Designing a minibinder for a DUF1905 domain protein

The target was a DUF1905 domain-containing protein from Actinomycetota, possibly a single domain of a longer chain, and the binder was an 81-residue miniprotein. Every structure and every conclusion about binding described here came from computational prediction, and none from measurement.

Target sequence: MDIVFDAELWVWDARRADTWTFVSLPADASDEISDLTEGSRPGFGSVRVRVRVGATTWTTSVFPDKARGCYVLPVKRAVREAEGLHPGDTTAVTLEVLTRPA

Starting binder sequence: MSIFEVATYNPKGEELTVLFDKDTKTYYLVDENGKIVGSMTLVSPSSAIEFLEEFMDDVLKDYFSKEELKRILEKAKKRIN

The two are predicted to dock like this:
């Protein structure tokens, strides 16, 4: 099952492109992830996902960001370089949740 | 006090310090002047460790040796758990 959305790349410290780059999941995508993981992994807030951006696929986690009220997804430097993406750009993102019931 | 220093690194010649507050499970990114320029609050110790592992793999590995990264992670795992 795939969760698909467009999102803008942003950096942890807007003054420094090298601090760490993320996208924020829109509210509906965040809700889908919350629904899929309800109660199946007590004690975990992050969710393992397989991500596709352009031609690049990798595995990472989405993290619940309390201040933003949504999940955030790190976009690795290797992916940004391969896809020609920079902070401020918008890209289509496809996620597959990898968490299974115990 | 529940806050500890995870790492200090120097992107583009300006020093940044990563702090973690064990009580609130919050990472802070702090500049040379002591200003918080980023934060992230995690819901559990395990998600906080996963967050650090991803940060190390994508960012800190350019600033630290493999041995230094291992020590950073070991210290953080003891302090966060």
């Amino acid at each position: 099952m795939d969760i698909v959305f467009d999102a803008e790349l942003w950096v942890w410290d807007a003054r420094r492109a090298d601090t760490w780059t993320f996208v924020s999941l829109p509210a509906d995508a965040s809700d889908e992830i919350s629904d899929l993981t309800e109660g199946s992994r007590p004690g975990f807030g992050s969710v393992r996902v397989r991500v596709r951006v352009g031609a690049t696929t990798w595995t990472t986690s989405v993290f619940p960001d309390k201040a933003r009220g949504c999940y955030v997804l790190p976009v690795k430097r290797a992916v940004r370089e391969a896809e020609g993406l920079h902070p401020g750009d918008t890209t289509a993102v496809t996620l597959e949740v990898l968490t299974r019931p115990a | 006090m529940s806050i500890f220093e995870v790492a200090t690194y120097n992107p583009k010649g300006e020093e940044l310090t990563v702090l973690f507050d064990k009580d609130t499970k919050t990472y802070y990114l702090v500049d040379e002047n002591g200003k918080i320029v980023g934060s992230m609050t995690l819901v559990s110790p395990s998600s906080a460790i996963e967050f650090l592992e991803e940060f190390m793999d994508d960012v800190l590995k350019d600033y630290f040796s493999k041995e230094e990264l291992k020590r950073i992670l070991e210290k953080a795992k003891k302090r966060i758990n």

The starting design met the target with its strands, its first helix and the adjoining loops. Along the binder's fourth strand, S39 made a backbone hydrogen bond with target W12, and M40 lay against target W12, D65 and V72. From the helix, binder F51 and F55 faced the target's aromatic residues: both touched W12 and W20, and F51 also reached F22 and F63. Acidic side chains surrounded this patch. Binder E14 and D31 paired with target R16 and R15 respectively, while binder E54, D57, D58 and D62 lay among target R48, K76 and R77.

Each candidate was built on the best design so far, called the reference, and compared with it. Changes always refer to binder residues.

1. For E54K, the prediction was that binding went sharply down. In the binder's helix, E54 had formed salt bridges with target R48 and K76, hydrogen-bonded to T60 and rested against W20 and F63. With lysine there, the complex could not be modelled reliably. The likely reason was that a positive charge now faced the basic residues that the glutamate had complemented. The starting design remained the reference.

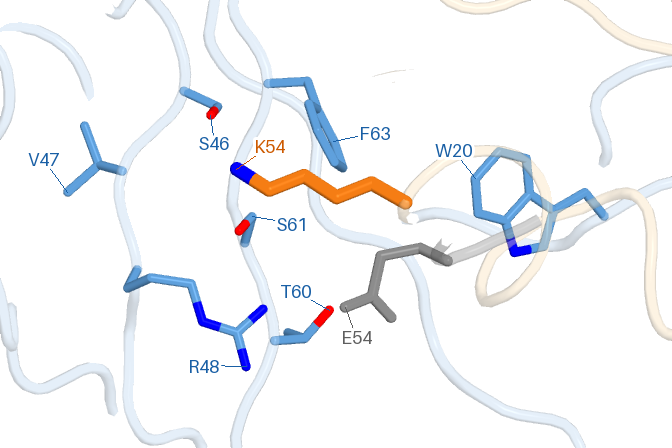
E54K laid onto the earlier design's pose, with the old side chain in gray, the new one in orange and target residues, including W20, R48, T60 and F63, in blue. The close-ups each come from a single predicted structure, whose polar contacts are dashed; the text goes by what most predictions agree on, which may be fewer bonds.

2. The candidate carrying F55L and L60P received a computed verdict of beneficial. Leucine at helix position 55 kept the phenylalanine's contacts with target W12 and W20 and added a backbone hydrogen bond with W20. In the following loop, L60 had made no lasting contact, and proline only grazed target R77. The surroundings of target W20 were rearranged: binder Y9, V18 and L29 now touched it, while F51 and E54 no longer did and a hydrogen bond from D58 was lost. The smaller leucine may have let the tryptophan settle against the binder's strands, although proline could also have helped by stiffening the loop. Both changes entered the reference.

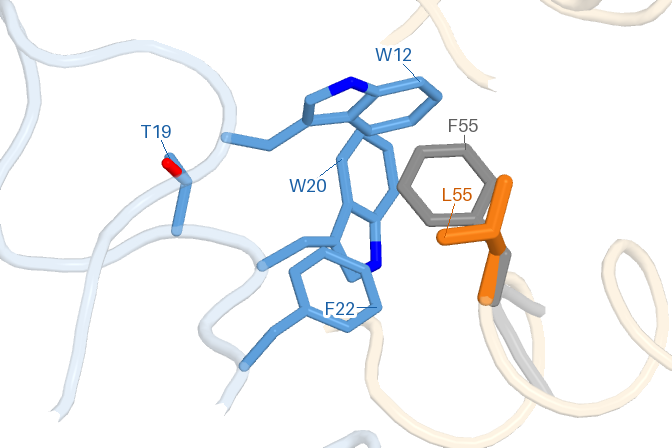
F55L beside target W12, T19, W20 and F22.

3. Against the reference, E15G with L55F was predicted to lose heavily on binding. Binder E15, in the second strand, had only brushed target R16, and glycine made no stable contact. The restored phenylalanine kept the backbone hydrogen bond with target W20 but left W12 for P74 and K76. The binder shifted, and its Y9 and V18 parted from W20. This fitted the idea that a ring at position 55 hindered that packing, but glycine also tends to destabilize strands, so the cause was not isolated. Neither change was kept.

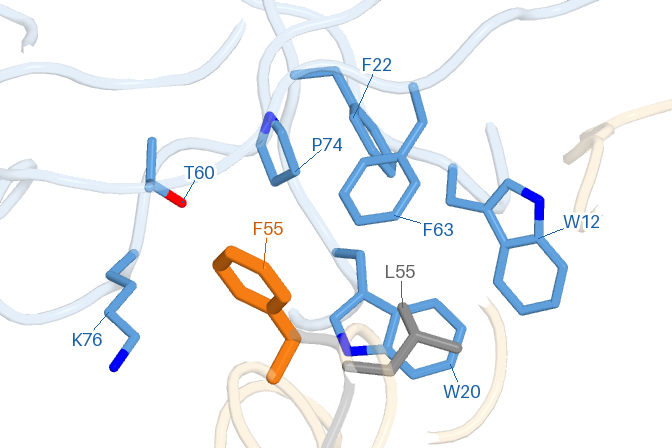
L55F among target W12, W20, F22, F63, P74 and K76.

4. The call for M40K with P60W was a steep fall in predicted binding. Binder M40 had rested on target W12, D65 and V72, while P60 had been at the edge of the interface near target R77. No dependable binding arrangement emerged for the candidate. A charge in the methionine's largely nonpolar site could have been costly, as could a bulky tryptophan in the loop. The reference stood.

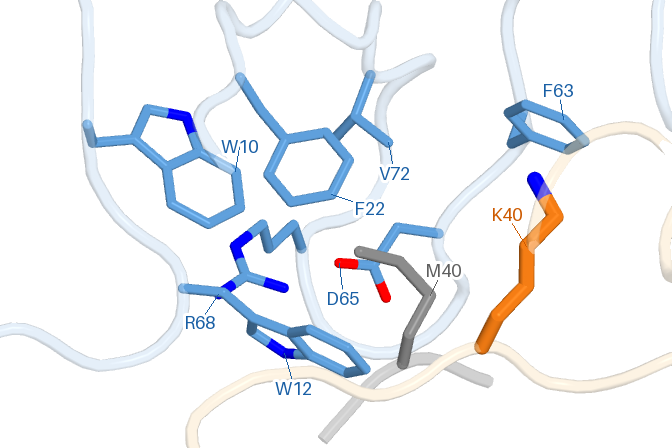
M40K laid onto the earlier design's pose, near target W10, W12, F63, D65, R68 and V72.

5. The modelled verdict on S39W was strongly detrimental. The serine in the binder's fourth strand had made a backbone hydrogen bond with target W12. Tryptophan lost that bond and leaned on target A67 instead, and new polar links between binder D58 and target R77 did not compensate. A small residue probably allowed a close approach that the large ring prevented. Serine was retained.

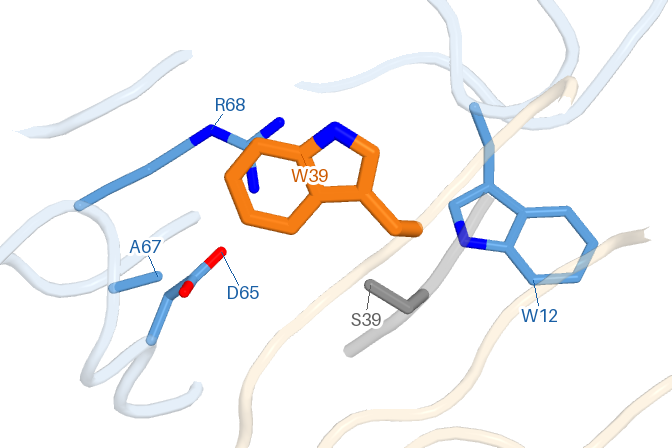
S39W near target W12, D65, A67 and R68.

6. Compared with the reference, P11A with V18I was expected to win on binding. In the binder's first strand, P11 had scarcely reached target R16, whereas alanine formed a backbone hydrogen bond with it. Replacing proline frees a backbone NH and relaxes the local geometry, which may have permitted this bond. In the second strand, isoleucine maintained the valine's contact with target W20 using a slightly larger nonpolar side chain. Binder V37 gained contact with target R15, while binder L16 and L29 lost theirs with R16 and W20 respectively. The credit could not be divided, and both changes were carried forward.

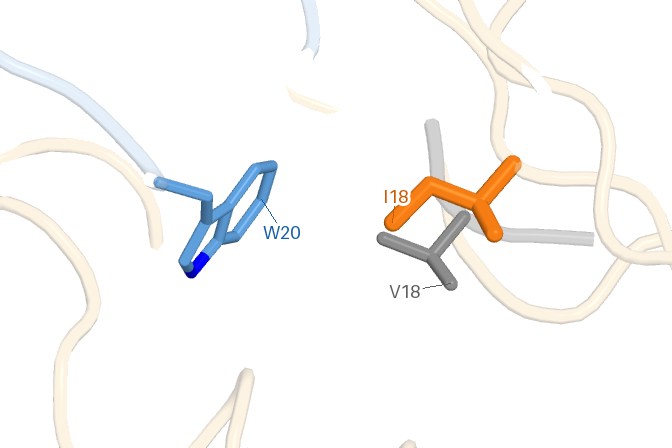
V18I next to target W20.

7. For P45N with E54F, computed binding went down. Position 45, at the start of the binder's helix, made no persistent target contact as either residue. Phenylalanine at 54 lay against target W20, F22, P74 and K76, but gave up the glutamate's salt bridge with K76 and its contact with F63. Binder I18 also parted from W20. The added aromatic contact apparently did not repay these losses, though an effect of P45N on the helix could not be excluded. The pair was discarded.

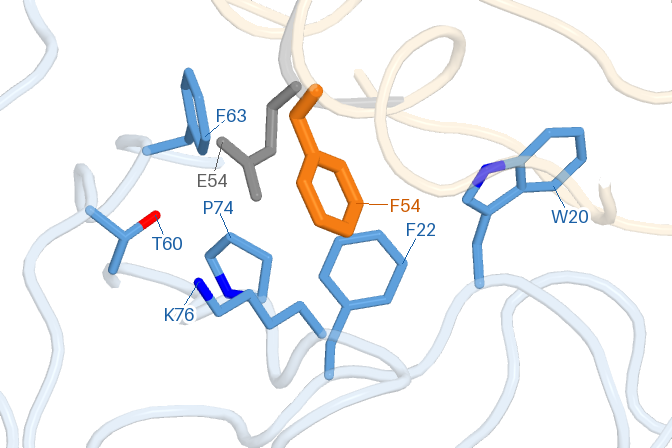
E54F among target W20, F22, T60, F63, P74 and K76.

8. A11Q with V37F was judged detrimental to predicted binding. Glutamine at 11 lay against target R16 but lacked the alanine's backbone hydrogen bond. Phenylalanine at 37, in the fourth strand, touched target D13 and R15 just as valine had. Elsewhere, the salt bridge from binder D31 to target R15 disappeared, as did backbone hydrogen bonds linking binder S39 and T41 to target R68 and D65. The larger side chains thus found no new partners, and one or both may have disturbed the polar contacts. The reference was unchanged.

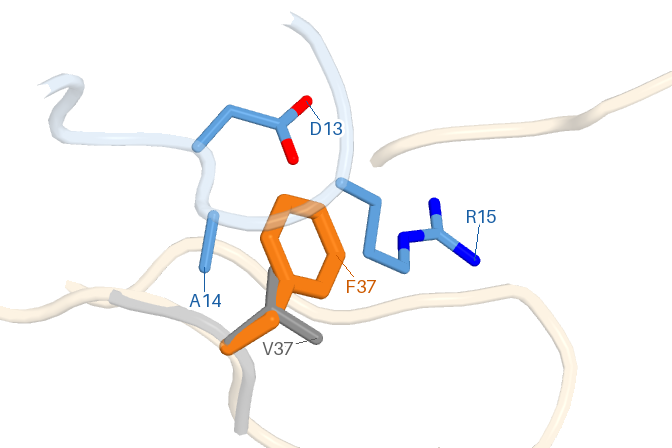
V37F beside target D13, A14 and R15.

9. Set against the reference, V59M likely lost on binding, according to the prediction. Both valine and methionine at this loop position touched target W20, but the neighboring binder residue M56 lost its own contact with that ring. The longer, more flexible side chain may have competed for the same surface, although the contacts offered only this small clue. Valine stayed.

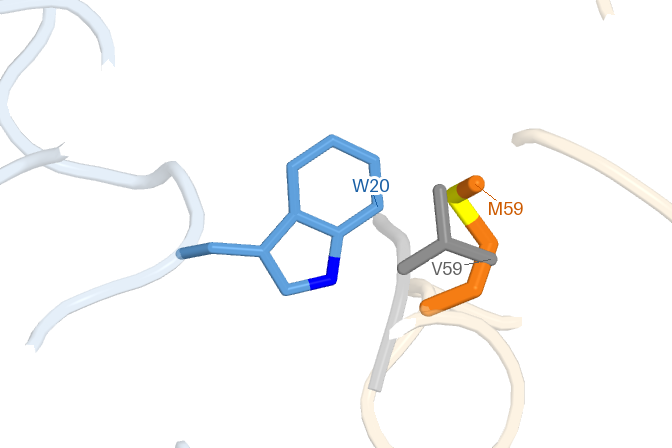
V59M next to target W20.

10. With E14N and F51L together, predicted binding dropped a long way. Binder E14, in the second strand, had bridged to both target R15 and R16, whereas the shorter, neutral asparagine merely skimmed R15. Leucine at helix position 51 kept the phenylalanine's contacts with target F22 and F63 but no longer reached W12. Binder Y9 and I18 also left W20, and A11 lost its hydrogen bond with R16. Both charge pairing and aromatic packing had been reduced, and either could have accounted for the result. Neither change was adopted.

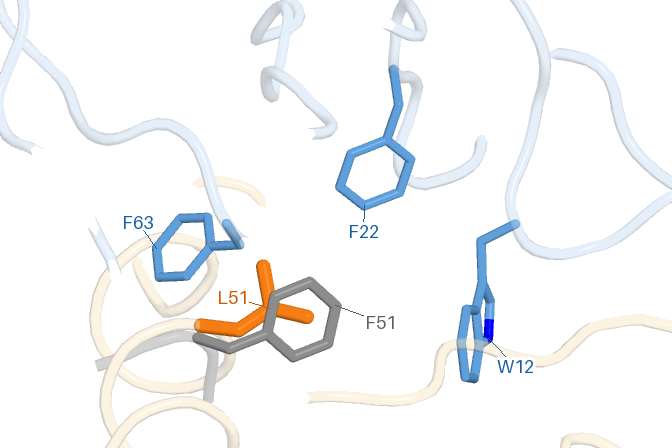
F51L facing target W12, F22 and F63.

11. The computed verdict on E50V with F51S was severely detrimental. In the binder's helix, E50 had hydrogen-bonded to target S46 and S61 and touched F63, while F51 had sat against W12, F22 and F63. The candidate could not be placed on the target with any certainty. Valine cannot make the glutamate's side-chain hydrogen bonds, and serine would leave much of the aromatic patch uncovered, so both were plausible causes. The reference was retained.

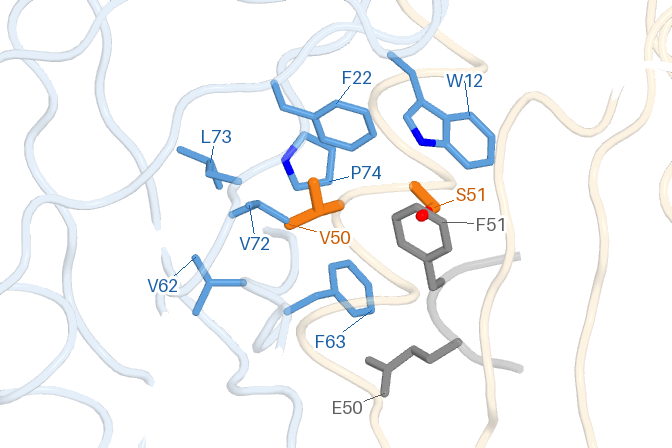
E50V and F51S laid onto the earlier design's pose, near target W12, F22, F63, V72 and P74.

12. Relative to the reference, E54F alone was predicted to lose on binding. The ring again met target W20, F22, P74 and K76 at the expense of the salt bridge with K76. Binder T41 also lost its backbone hydrogen bonds with target D65 and K66. This showed that E54F did not need P45N to produce a setback, and it suggested that charge complementarity mattered more here than added nonpolar surface. Glutamate was kept.

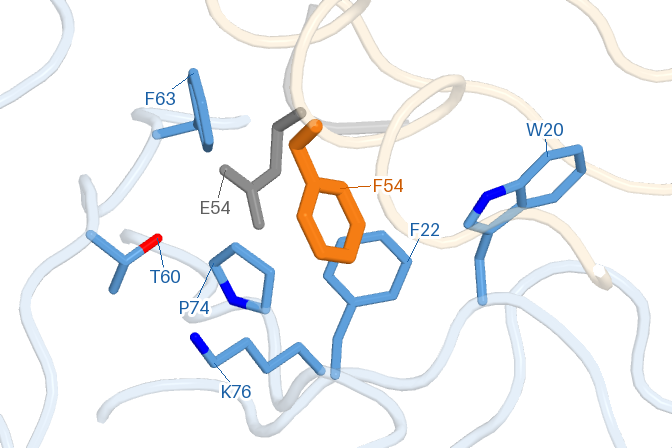
E54F as a single change, among target W20, F22, T60, F63, P74 and K76.

13. The call for L55M with Y63M was that modelled binding fell greatly. Binder L55 had touched target W12 and W20 and made a backbone hydrogen bond with W20, while Y63, in the loop after the helix, had lightly met target D18, T19 and W20. No trustworthy complex was obtained. Methionine may have fitted the tryptophans less well than branched leucine, or the tyrosine may have supported the binder's own fold. Both changes were dropped.

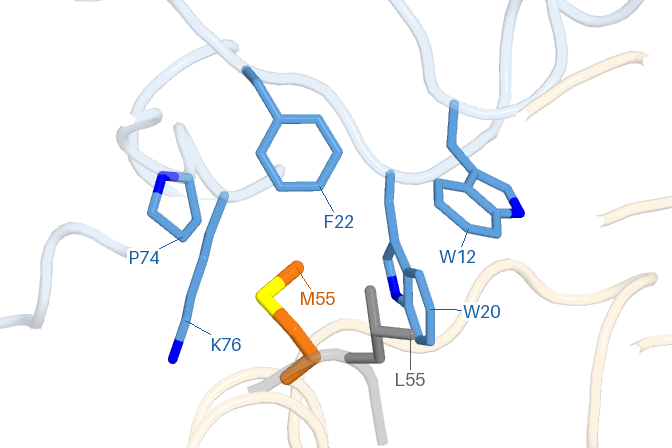
L55M near target W12, W20, F22, P74 and K76.

14. The predicted verdict on A11D was beneficial. Aspartate preserved the alanine's backbone hydrogen bond with target R16, and added side-chain packing and a salt bridge with the same arginine. Farther away, binder Y63 gained a hydrogen bond with target T19 and firmer contact with W20. A short acidic side chain seemed to suit this position because it complemented the arginine while keeping the backbone bond, which neither proline nor glutamine had made. This candidate became the reference.

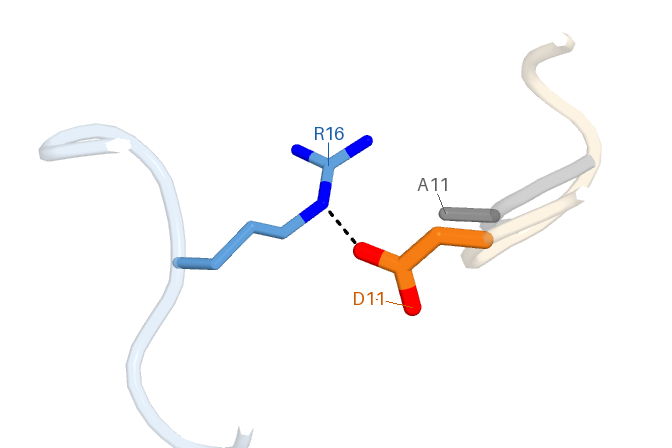
A11D next to target R16.

15. Against this reference, G38I with M40R was expected to lose by a wide margin. In the binder's fourth strand, G38 had just touched target W12, and M40 had lain against D65 and V72. The prediction gave no well-defined complex. Isoleucine may have crowded W12, and arginine, like the earlier lysine, may have been unsuited to the methionine's site despite the nearby target D65. Neither positive residue had been tested alone, so this remained an inference. The reference held.

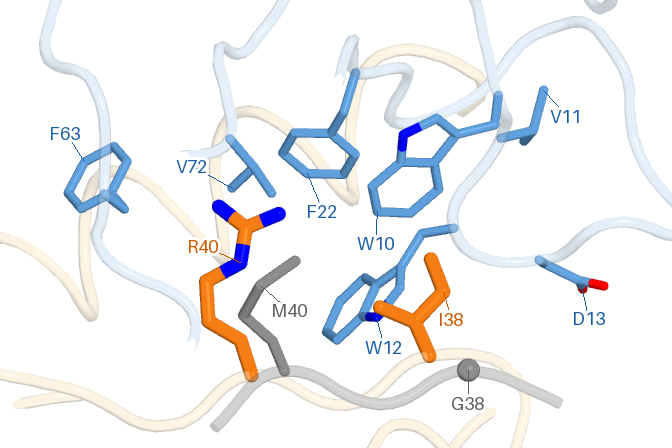
M40R and G38I laid onto the earlier design's pose, near target W10, W12, D13, F22, F63 and V72.

16. For E14Q with E54Y, predicted binding was down substantially. Glutamine at 14 kept a hydrogen bond with target R15 but lost the salt bridges with R15 and R16. Tyrosine at 54 touched target W20, F22 and P74, giving up the hydrogen bond with T60 and the salt bridge with K76. Binder D11 also lost its backbone hydrogen bond with R16, and I18 left W20. Removing negative charge beside two separate basic patches probably explained the decline, though the share of each change was unknown. Neither was carried forward.

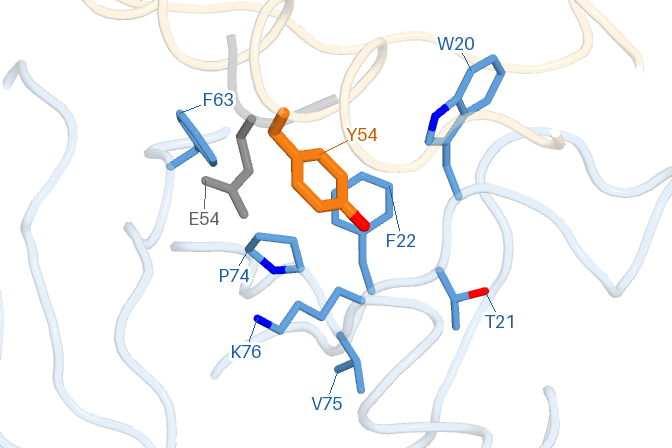
E54Y among target W20, F22, F63, P74 and K76.

The best design was candidate 14, which differed from the start by P11D, V18I, F55L and L60P. Its interface was modelled with confidence, and its predicted binding was far better than that of the starting design.

Final binder sequence: MSIFEVATYNDKGEELTILFDKDTKTYYLVDENGKIVGSMTLVSPSSAIEFLEELMDDVPKDYFSKEELKRILEKAKKRIN

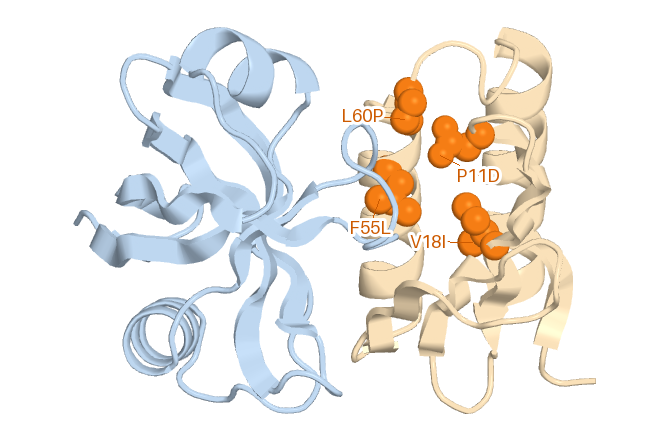
The whole final complex, with the target in pale blue, the binder in pale orange and the side chains that differ from the start as orange spheres.

For this target, the predictions favored a closely fitted nonpolar center bordered by acidic residues. The target's W12, F22 and F63 were best served by an aromatic ring at binder position 51. Target W20 was surrounded by binder Y9, I18, L55, M56, V59 and Y63, with branched aliphatic side chains preferred at 55 and 59. At the border, the favored residues were aspartate at binder 11 and glutamate at 14 for the target's R15 and R16 loop, and glutamate at 54 for target K76 and T60. Binder D31, E50 and D57 added further polar links. Along the binder's fourth strand, the best design kept small residues at 38 and 39 and an uncharged methionine at 40.

The clearest things to avoid, each predicted to weaken binding on its own, were a positive or aromatic residue at binder 54, a bulky ring at 39 and methionine at 59. Paired changes also argued, less conclusively, against neutralizing 14, enlarging 37 or 38, placing a positive charge at 40, removing the acid at 50, shrinking 51 or replacing the leucine at 55.